# Reshaping a minibinder against YoeB

The target was the endoribonuclease YoeB from Faecalicoccus, or possibly one domain of it.

Target sequence: MTRDLIKNAENEDFKDMRRYESDTEFVYEIYFSKTALEGLKQLEKLNLINQARDLLELIQKDPFAQPPQYNKLVGNLDGFYSHRINIHHRLIYKVYEEEKKIKVLQL

The starting binder was a helical miniprotein of 86 residues.

Starting sequence: SEKLKKKRLKQIKKILKKGMKYYVKEKKIKLSKKEQKKIIKKIYKELKKAIYSGDENAEEILKGSDERLKEFVFDQVLLGLSPILN

Folding the sequences together gives this model.
Amino acid sequence: MTRDLIKNAENEDFKDMRRYESDTEFVYEIYFSKTALEGLKQLEKLNLINQARDLLELIQKDPFAQPPQYNKLVGNLDGFYSHRINIHHRLIYKVYEEEKKIKVLQL
Amino acid sequence: SEKLKKKRLKQIKKILKKGMKYYVKEKKIKLSKKEQKKIIKKIYKELKKAIYSGDENAEEILKGSDERLKEFVFDQVLLGLSPILN
């Protein structure tokens, strides 16, 4: 029984996800879950899209770069990473190192 | 050390309560105090397990600043509430 949007997003197939299109050089291809795309629309309305884009460009080149600092989550959320956009908003993602892909699960 | 783990677990318990209070208010979540305590207990149990398992992330939590611990625990609360925020 799937209990939350994050786990549903994790299970989405890459072929059904939207790719992040960037003009910069990158190491990892970024894919957005359905929930993450909805979050992008909200961030745009809140005038926070630039902060989100800065983080996406960062993790696209190196998902483990610091600064800014990320949190690697534990327990039921093991394997997920969190970057802070502001006090209310987070970039939640999972790194697929072998495929060189990142799933953005929630924004 | 066992002393450090016990100290961090006491801090985590306090921070979990603060994070729950903050996000319940901020996200206007309708949860009884009983339900909030149940979620806090679940998250606490998961964090304690990670700390005692020797998990690499747990080491970073143990050795990190109080501010880093607070942000980490707040993220765990926010994302632990994700099923309710739908």

The site on YoeB centred on a loop running from Gln69 to Gly75, which offered polar side chains, backbone groups and the hydrophobic Leu73 and Val74. The target's strands contributed Ser82, Arg84, Arg90 and Ile92, while Ile87, His88 and the N-terminal segment extended the surface.

Every structure and binding outcome here was computed rather than measured. Each candidate was made by changing the best binder so far, called the template.

## 1. p.Glu26Asn

Predicted binding after p.Glu26Asn was about the same, and the starting design remained the template. In the binder's first helix, Glu26 had rested against the target's His88 and hydrogen-bonded to it. The shorter asparagine only grazed that ring, which suggested that the contact contributed little.

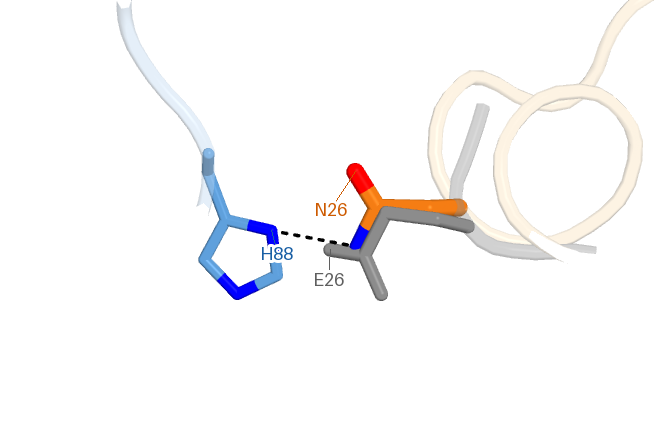
The p.Glu26Asn change, with the old side chain in gray, the new one in orange and the target's His88 in blue. Throughout, dashed lines are the polar contacts of just the one model drawn; some don't hold up in repeat predictions, and the text doesn't count them.

## 2. p.Asn57Phe

The modelled effect of p.Asn57Phe on binding was a large improvement, and this candidate became the template. Asn57, in the binder's third helix, had touched the target's Lys72 and hydrogen-bonded to the Leu73 backbone. Phenylalanine gave up that bond but lay across the target's Tyr70, Asn71 and Lys72, where its broad ring probably buried more surface.

Other contacts shifted too. The binder's Asp55 gained a salt bridge to the target's Lys72, and its Glu60 a hydrogen bond to the target's Gln66. Among the losses was the bond from binder Tyr23 to target Arg90.

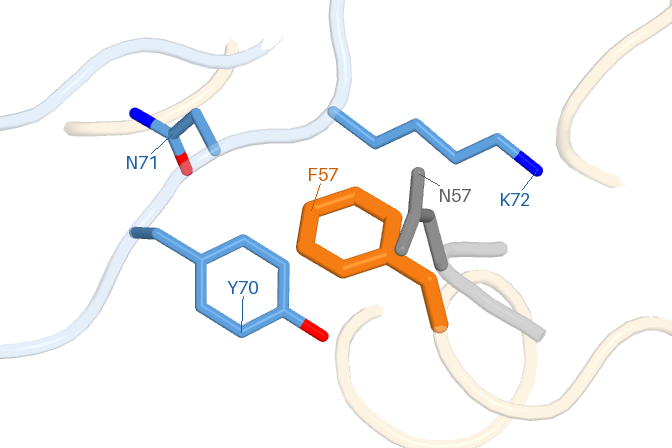
The p.Asn57Phe change beside the target's Tyr70, Asn71 and Lys72, with the old binder laid onto the new pose.

## 3. p.Phe72Tyr

With p.Phe72Tyr, the computed verdict was improved binding, so the change was carried forward. Both rings, projecting from the binder's fourth helix, sat against the target's Asn71. The added hydroxyl had no clear partner, but the binder's Gln76 gained a hydrogen bond to the backbone of the target's Lys72. The benefit may have come indirectly, from the helix settling against the loop.

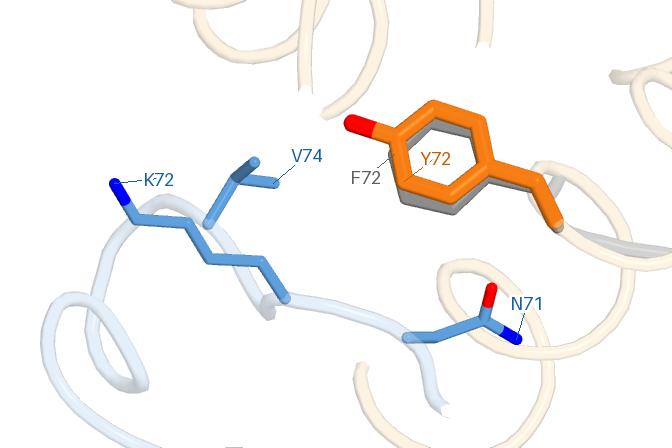
The p.Phe72Tyr change near the target's Asn71, Lys72 and Val74.

## 4. p.Lys27Tyr and p.Phe57Asn

The binder carrying p.Lys27Tyr and p.Phe57Asn was predicted to grip the target far less tightly, and it was dropped. In the template, Lys27 on the first helix had hydrogen-bonded to the target's His88, while Phe57 covered the target's Tyr70 through Lys72. The candidate could not be placed reliably, leaving its contacts unknown. Losing the recently gained phenylalanine was the natural suspect, although the tyrosine may have contributed.

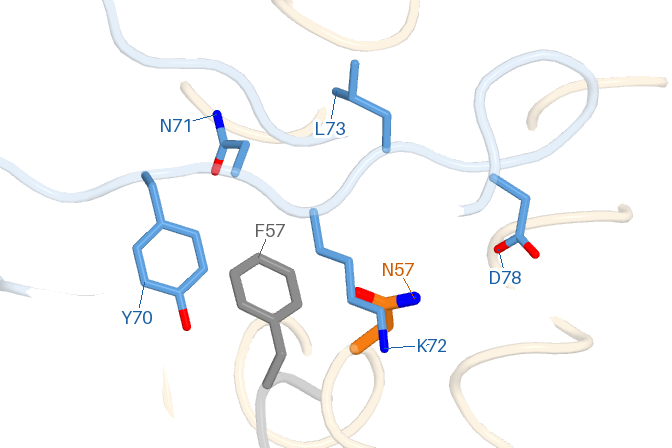
The p.Phe57Asn change laid onto the template's pose, near the target's Tyr70 through Leu73 and Asp78.

## 5. p.Glu46Lys and p.Glu60Met

For p.Glu46Lys with p.Glu60Met, the predicted interface was far worse than the template's, and neither change was kept. Glu46, in the binder's second helix, had leaned on the target's Val74 and Gly75, and Glu60, in the third, had bonded to the target's Gln66. No dependable bound structure emerged. Removing two acids and adding a lysine made the binder more positive, perhaps a poor match for a site bearing lysine and arginines, but neither change could be blamed alone.

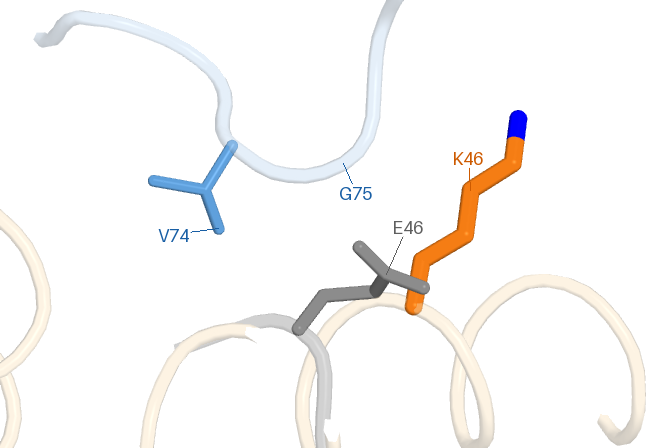
The p.Glu46Lys change beside the target's Val74 and Gly75.

## 6. p.Lys27Gln

Binding after p.Lys27Gln was expected to be about the same, so the template kept its lysine. Glutamine lost the hydrogen bond to the target's His88 and found no lasting replacement, while the binder's Leu79 picked up contact with the target's Leu77. As in the first candidate, an individual bond to His88 appeared dispensable.

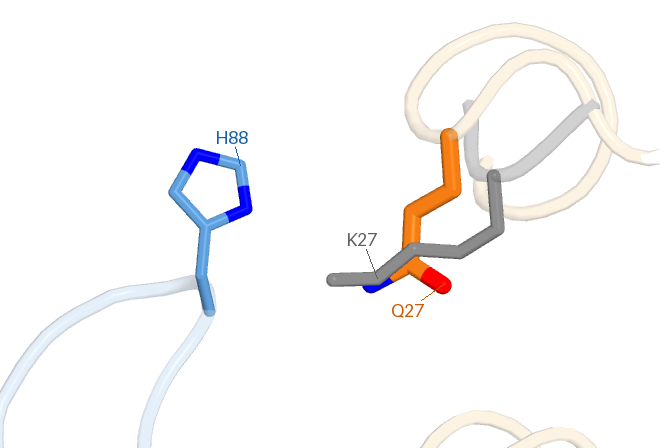
The p.Lys27Gln change near the target's His88.

## 7. p.Glu46Met

Judged against the template, p.Glu46Met reduced predicted binding and was discarded. Methionine lay against the target's Val74 and Gly75 just as glutamate had, but the binder's Gln76 lost its hydrogen bonds to the target backbone at Lys72 and Val74. A hydrophobic side chain beside valine looked reasonable, yet it may have disturbed the polar fit nearby.

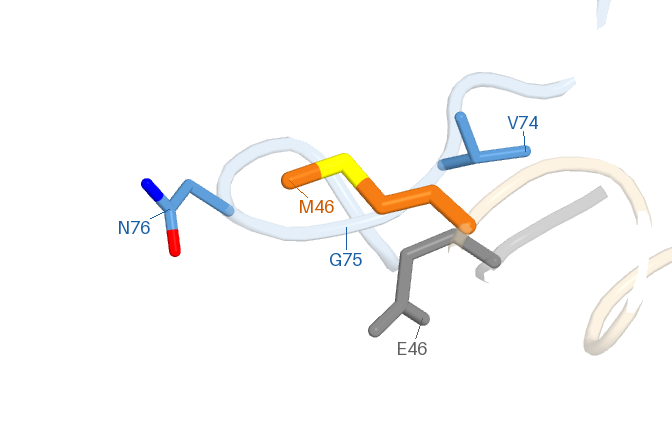
The p.Glu46Met change alongside the target's Val74, Gly75 and Asn76.

## 8. p.Asp75Ser

The computed verdict on p.Asp75Ser was much weaker binding, and the template stood. From the binder's fourth helix, Asp75 had hydrogen-bonded to the target's Asn71 and Ser82 and formed a salt bridge with Arg90. The serine candidate had no trustworthy placement. A small, neutral hydroxyl probably could not replace a carboxylate that engaged the target's loop and strands together.

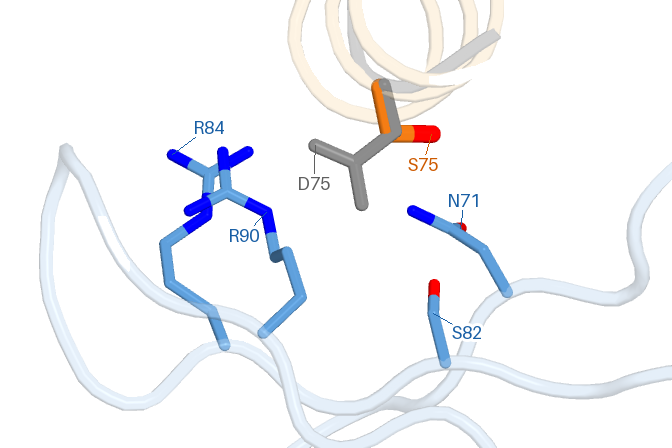
The p.Asp75Ser change laid onto the template's pose, with the target's Asn71, Ser82, Arg84 and Arg90.

## 9. p.Leu62Ile and p.Glu71Asp

The form with p.Leu62Ile and p.Glu71Asp was predicted to hold the target more tightly, and both changes entered the template. Binder position 62, in the third helix, made no persistent target contact before or after. In the fourth helix, Glu71 had only brushed the target's Gln69 and Asn71, whereas aspartate hydrogen-bonded to both. The binder's Asp75 also settled against the target's Asn71, though its Glu60 lost the bond to Gln66. The shorter acid plausibly positioned its carboxylate better, but the two changes were not tested separately.

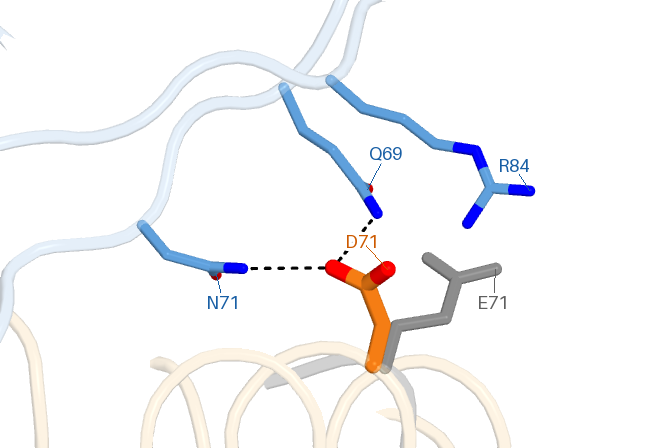
The p.Glu71Asp change among the target's Gln69, Asn71 and Arg84.

## 10. p.Arg68His

The modelled interface for p.Arg68His was far worse than the template's, so arginine stayed. On the binder's fourth helix, Arg68 had lain against the target's Gln69 and hydrogen-bonded to Gln69, Asn71 and the Tyr70 backbone. Histidine preserved all of this except the Gln69 bond. The binder's Asp71 also lost its bond to that glutamine, and its Gln76 released the target's Lys72 backbone.

New contacts, including a salt bridge from binder Asp71 to target Arg84, did not compensate. Arginine's reach and hydrogen-bond donors may have organized the whole network along the loop.

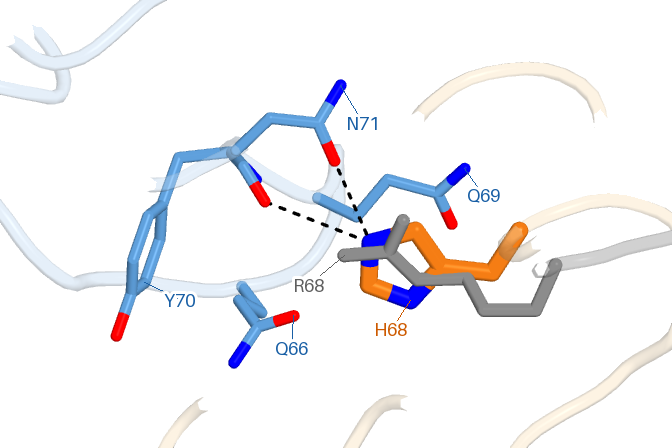
The p.Arg68His change beside the target's Gln66, Gln69, Tyr70 and Asn71.

## 11. p.Arg68Lys and p.Gln76Leu

Predicted binding after p.Arg68Lys and p.Gln76Leu was far weaker, and the pair was rejected. In the template, both fourth-helix residues had bonded to the target's loop backbone, with Gln76 also resting on the target's Leu73. The candidate's position was too uncertain to assign contacts. Lysine retained the charge without arginine's branched head, and leucine's side chain could not hydrogen-bond, so either loss could have mattered.

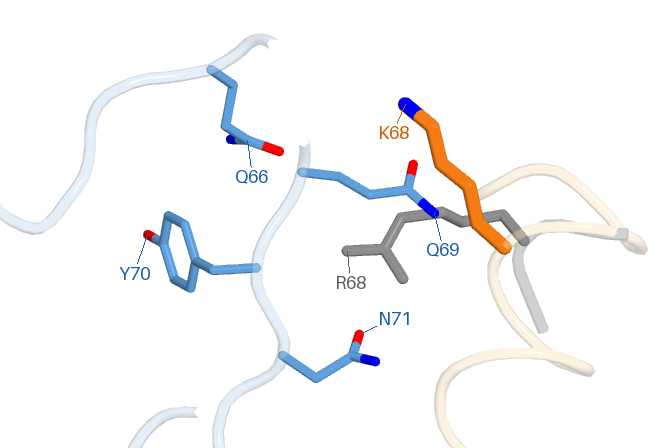
The p.Arg68Lys change laid onto the template's pose, near the target's Gln66, Gln69, Tyr70 and Asn71.

## 12. p.Pro83Glu and p.Asn86Ser

The combined effect of p.Pro83Glu and p.Asn86Ser was a reduction in computed binding, and the template was unchanged. Late in the binder's fourth helix, Pro83 had nestled against the target's Asp4 and bonded through its backbone to Thr2. Glutamate merely skimmed the target's Thr2, Arg3 and Asn76. At the binder's tip, Ser86 touched the target's Arg3, where asparagine had touched Leu5. Together, the changes seemed to loosen the fit against YoeB's N-terminus.

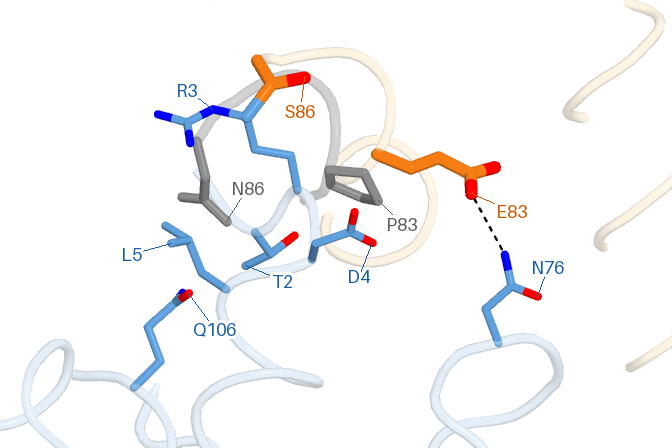
The p.Pro83Glu and p.Asn86Ser changes with the target's Thr2 through Leu5, Asn76 and Gln106.

## 13. p.Leu79Pro

For p.Leu79Pro, the prediction was greatly worsened binding, and leucine was retained. The binder's Leu79 had met the hydrophobic patch formed by the target's Leu73 and Ile92. No convincing complex was found with proline, which lacks a backbone amide hydrogen and probably distorted the fourth helix as well as sacrificing leucine's packing.

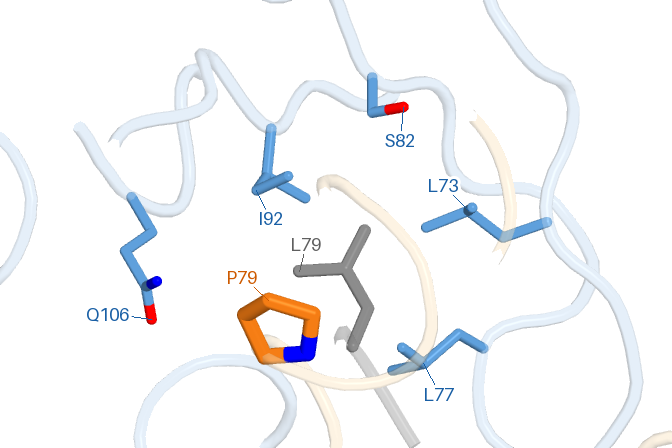
The p.Leu79Pro change laid onto the template's pose, among the target's Leu73, Leu77, Ser82, Ile92 and Gln106.

## 14. p.Asp55Trp and p.Ser82Asp

The binder with p.Asp55Trp and p.Ser82Asp was expected to grip much less tightly and was set aside. Its loop residue Asp55 had formed a salt bridge with the target's Lys72, which tryptophan traded for packing against Lys72 and Val74. On the binder's fourth helix, Ser82 had lightly touched the target's Arg3, Ile6 and Gln106, while aspartate grazed only Gln106.

Despite some new contacts elsewhere, the binder's Asp71 and Gln76 lost bonds to the target's loop. The missing salt bridge was a plausible cause, but so was an extra acid with no evident partner.

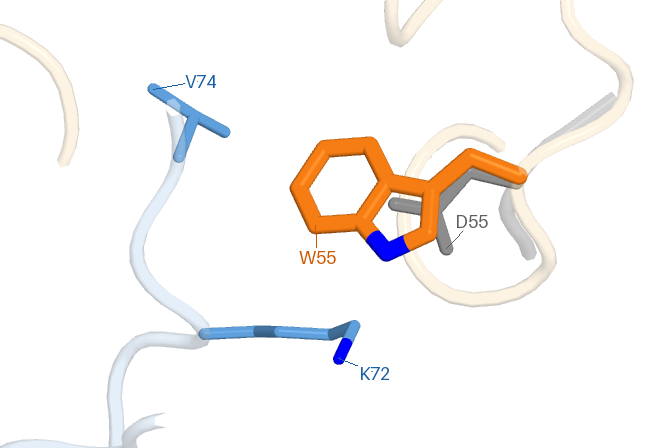
The p.Asp55Trp change beside the target's Lys72 and Val74.

## 15. p.Pro83Leu

With p.Pro83Leu, the predicted interface was worse than the template's, and proline stayed. Leucine exchanged proline's contacts with the target's Thr2 and Asp4 for a backbone-to-backbone bond with Arg3 and packing against Arg3, Asn76 and Leu77. Meanwhile, the binder's Asn86 left the target's Leu5. As in candidate 12, proline's compact, rigid shape seemed better suited to seating the binder's tail.

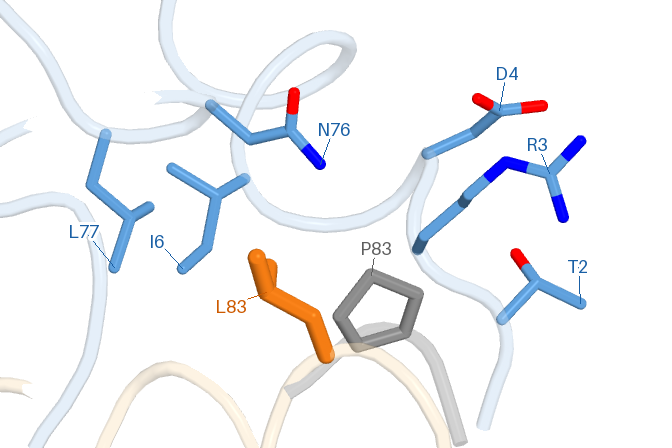
The p.Pro83Leu change near the target's Thr2, Arg3, Asp4, Ile6, Asn76 and Leu77.

## 16. p.Asp71Thr

The effect of p.Asp71Thr was a drop in modelled binding, so it was not adopted. Aspartate's hydrogen bonds to the target's Gln69 and Asn71 gave way to a glancing contact with Asn71. The binder's Glu60 regained its bond to the target's Gln66 without making up the difference. This supported the idea that a short carboxylate fitted here.

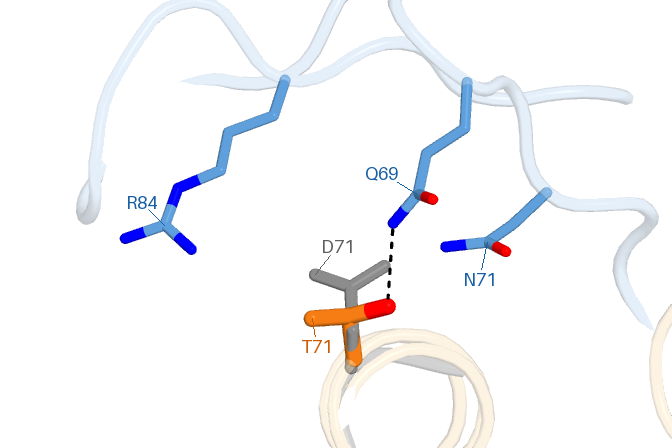
The p.Asp71Thr change with the target's Gln69, Asn71 and Arg84.

## 17. p.Leu78Asp

The computed verdict on p.Leu78Asp was weaker binding, and the template held. Leu78, on the binder's fourth helix, had rested against the target's Arg90. Aspartate kept that contact and formed salt bridges with Arg84 and Arg90. However, binder Leu79 parted from target Ile92, and binder Gln76 from the target's Lys72 backbone. The new charge pairs may not have repaid those losses, or the cost of an acid that is strongly hydrated and poor at forming helices.

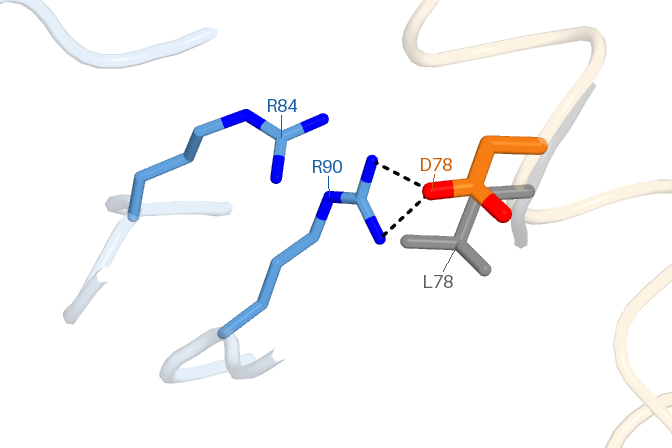
The p.Leu78Asp change beside the target's Arg84 and Arg90.

## The resulting binder

The best design was candidate 9, which carried p.Asn57Phe, p.Leu62Ile, p.Glu71Asp and p.Phe72Tyr. Its predicted binding was far better than the starting design's, and its interface was modelled with confidence.

Final sequence: SEKLKKKRLKQIKKILKKGMKYYVKEKKIKLSKKEQKKIIKKIYKELKKAIYSGDEFAEEIIKGSDERLKDYVFDQVLLGLSPILN

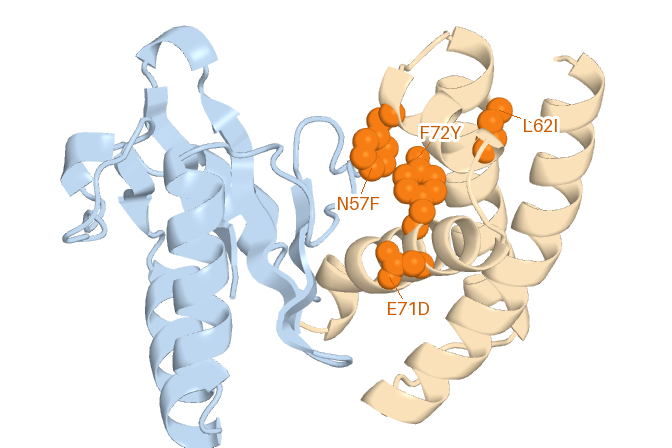
The final complex, with the target in pale blue, the binder in pale orange and the side chains that differ from the start as orange spheres.

## What YoeB wanted from a binder

The predictions favored a fourth helix closely matched to the target's loop. On the binder, that meant a long hydrogen-bond donor at Arg68, a short acid at Asp71, and another at Asp75 to link the target's Asn71, Ser82 and Arg90. The binder's Gln76 supplied an amide for the loop backbone, although it was never changed alone.

Around this polar core, the favored binder had an aromatic ring at 57, tyrosine at 72, leucines at 78 and 79, glutamate at 46 and proline at 83. Positions 26 and 27 each tolerated a neutral amide.

The changes to avoid, by these predictions, were proline in the middle of the fourth helix, loss of its key polar side chains, and substitutions that unsettled its bonds to the loop. Extra packing or a new salt bridge did not pay off when it came at the expense of that core.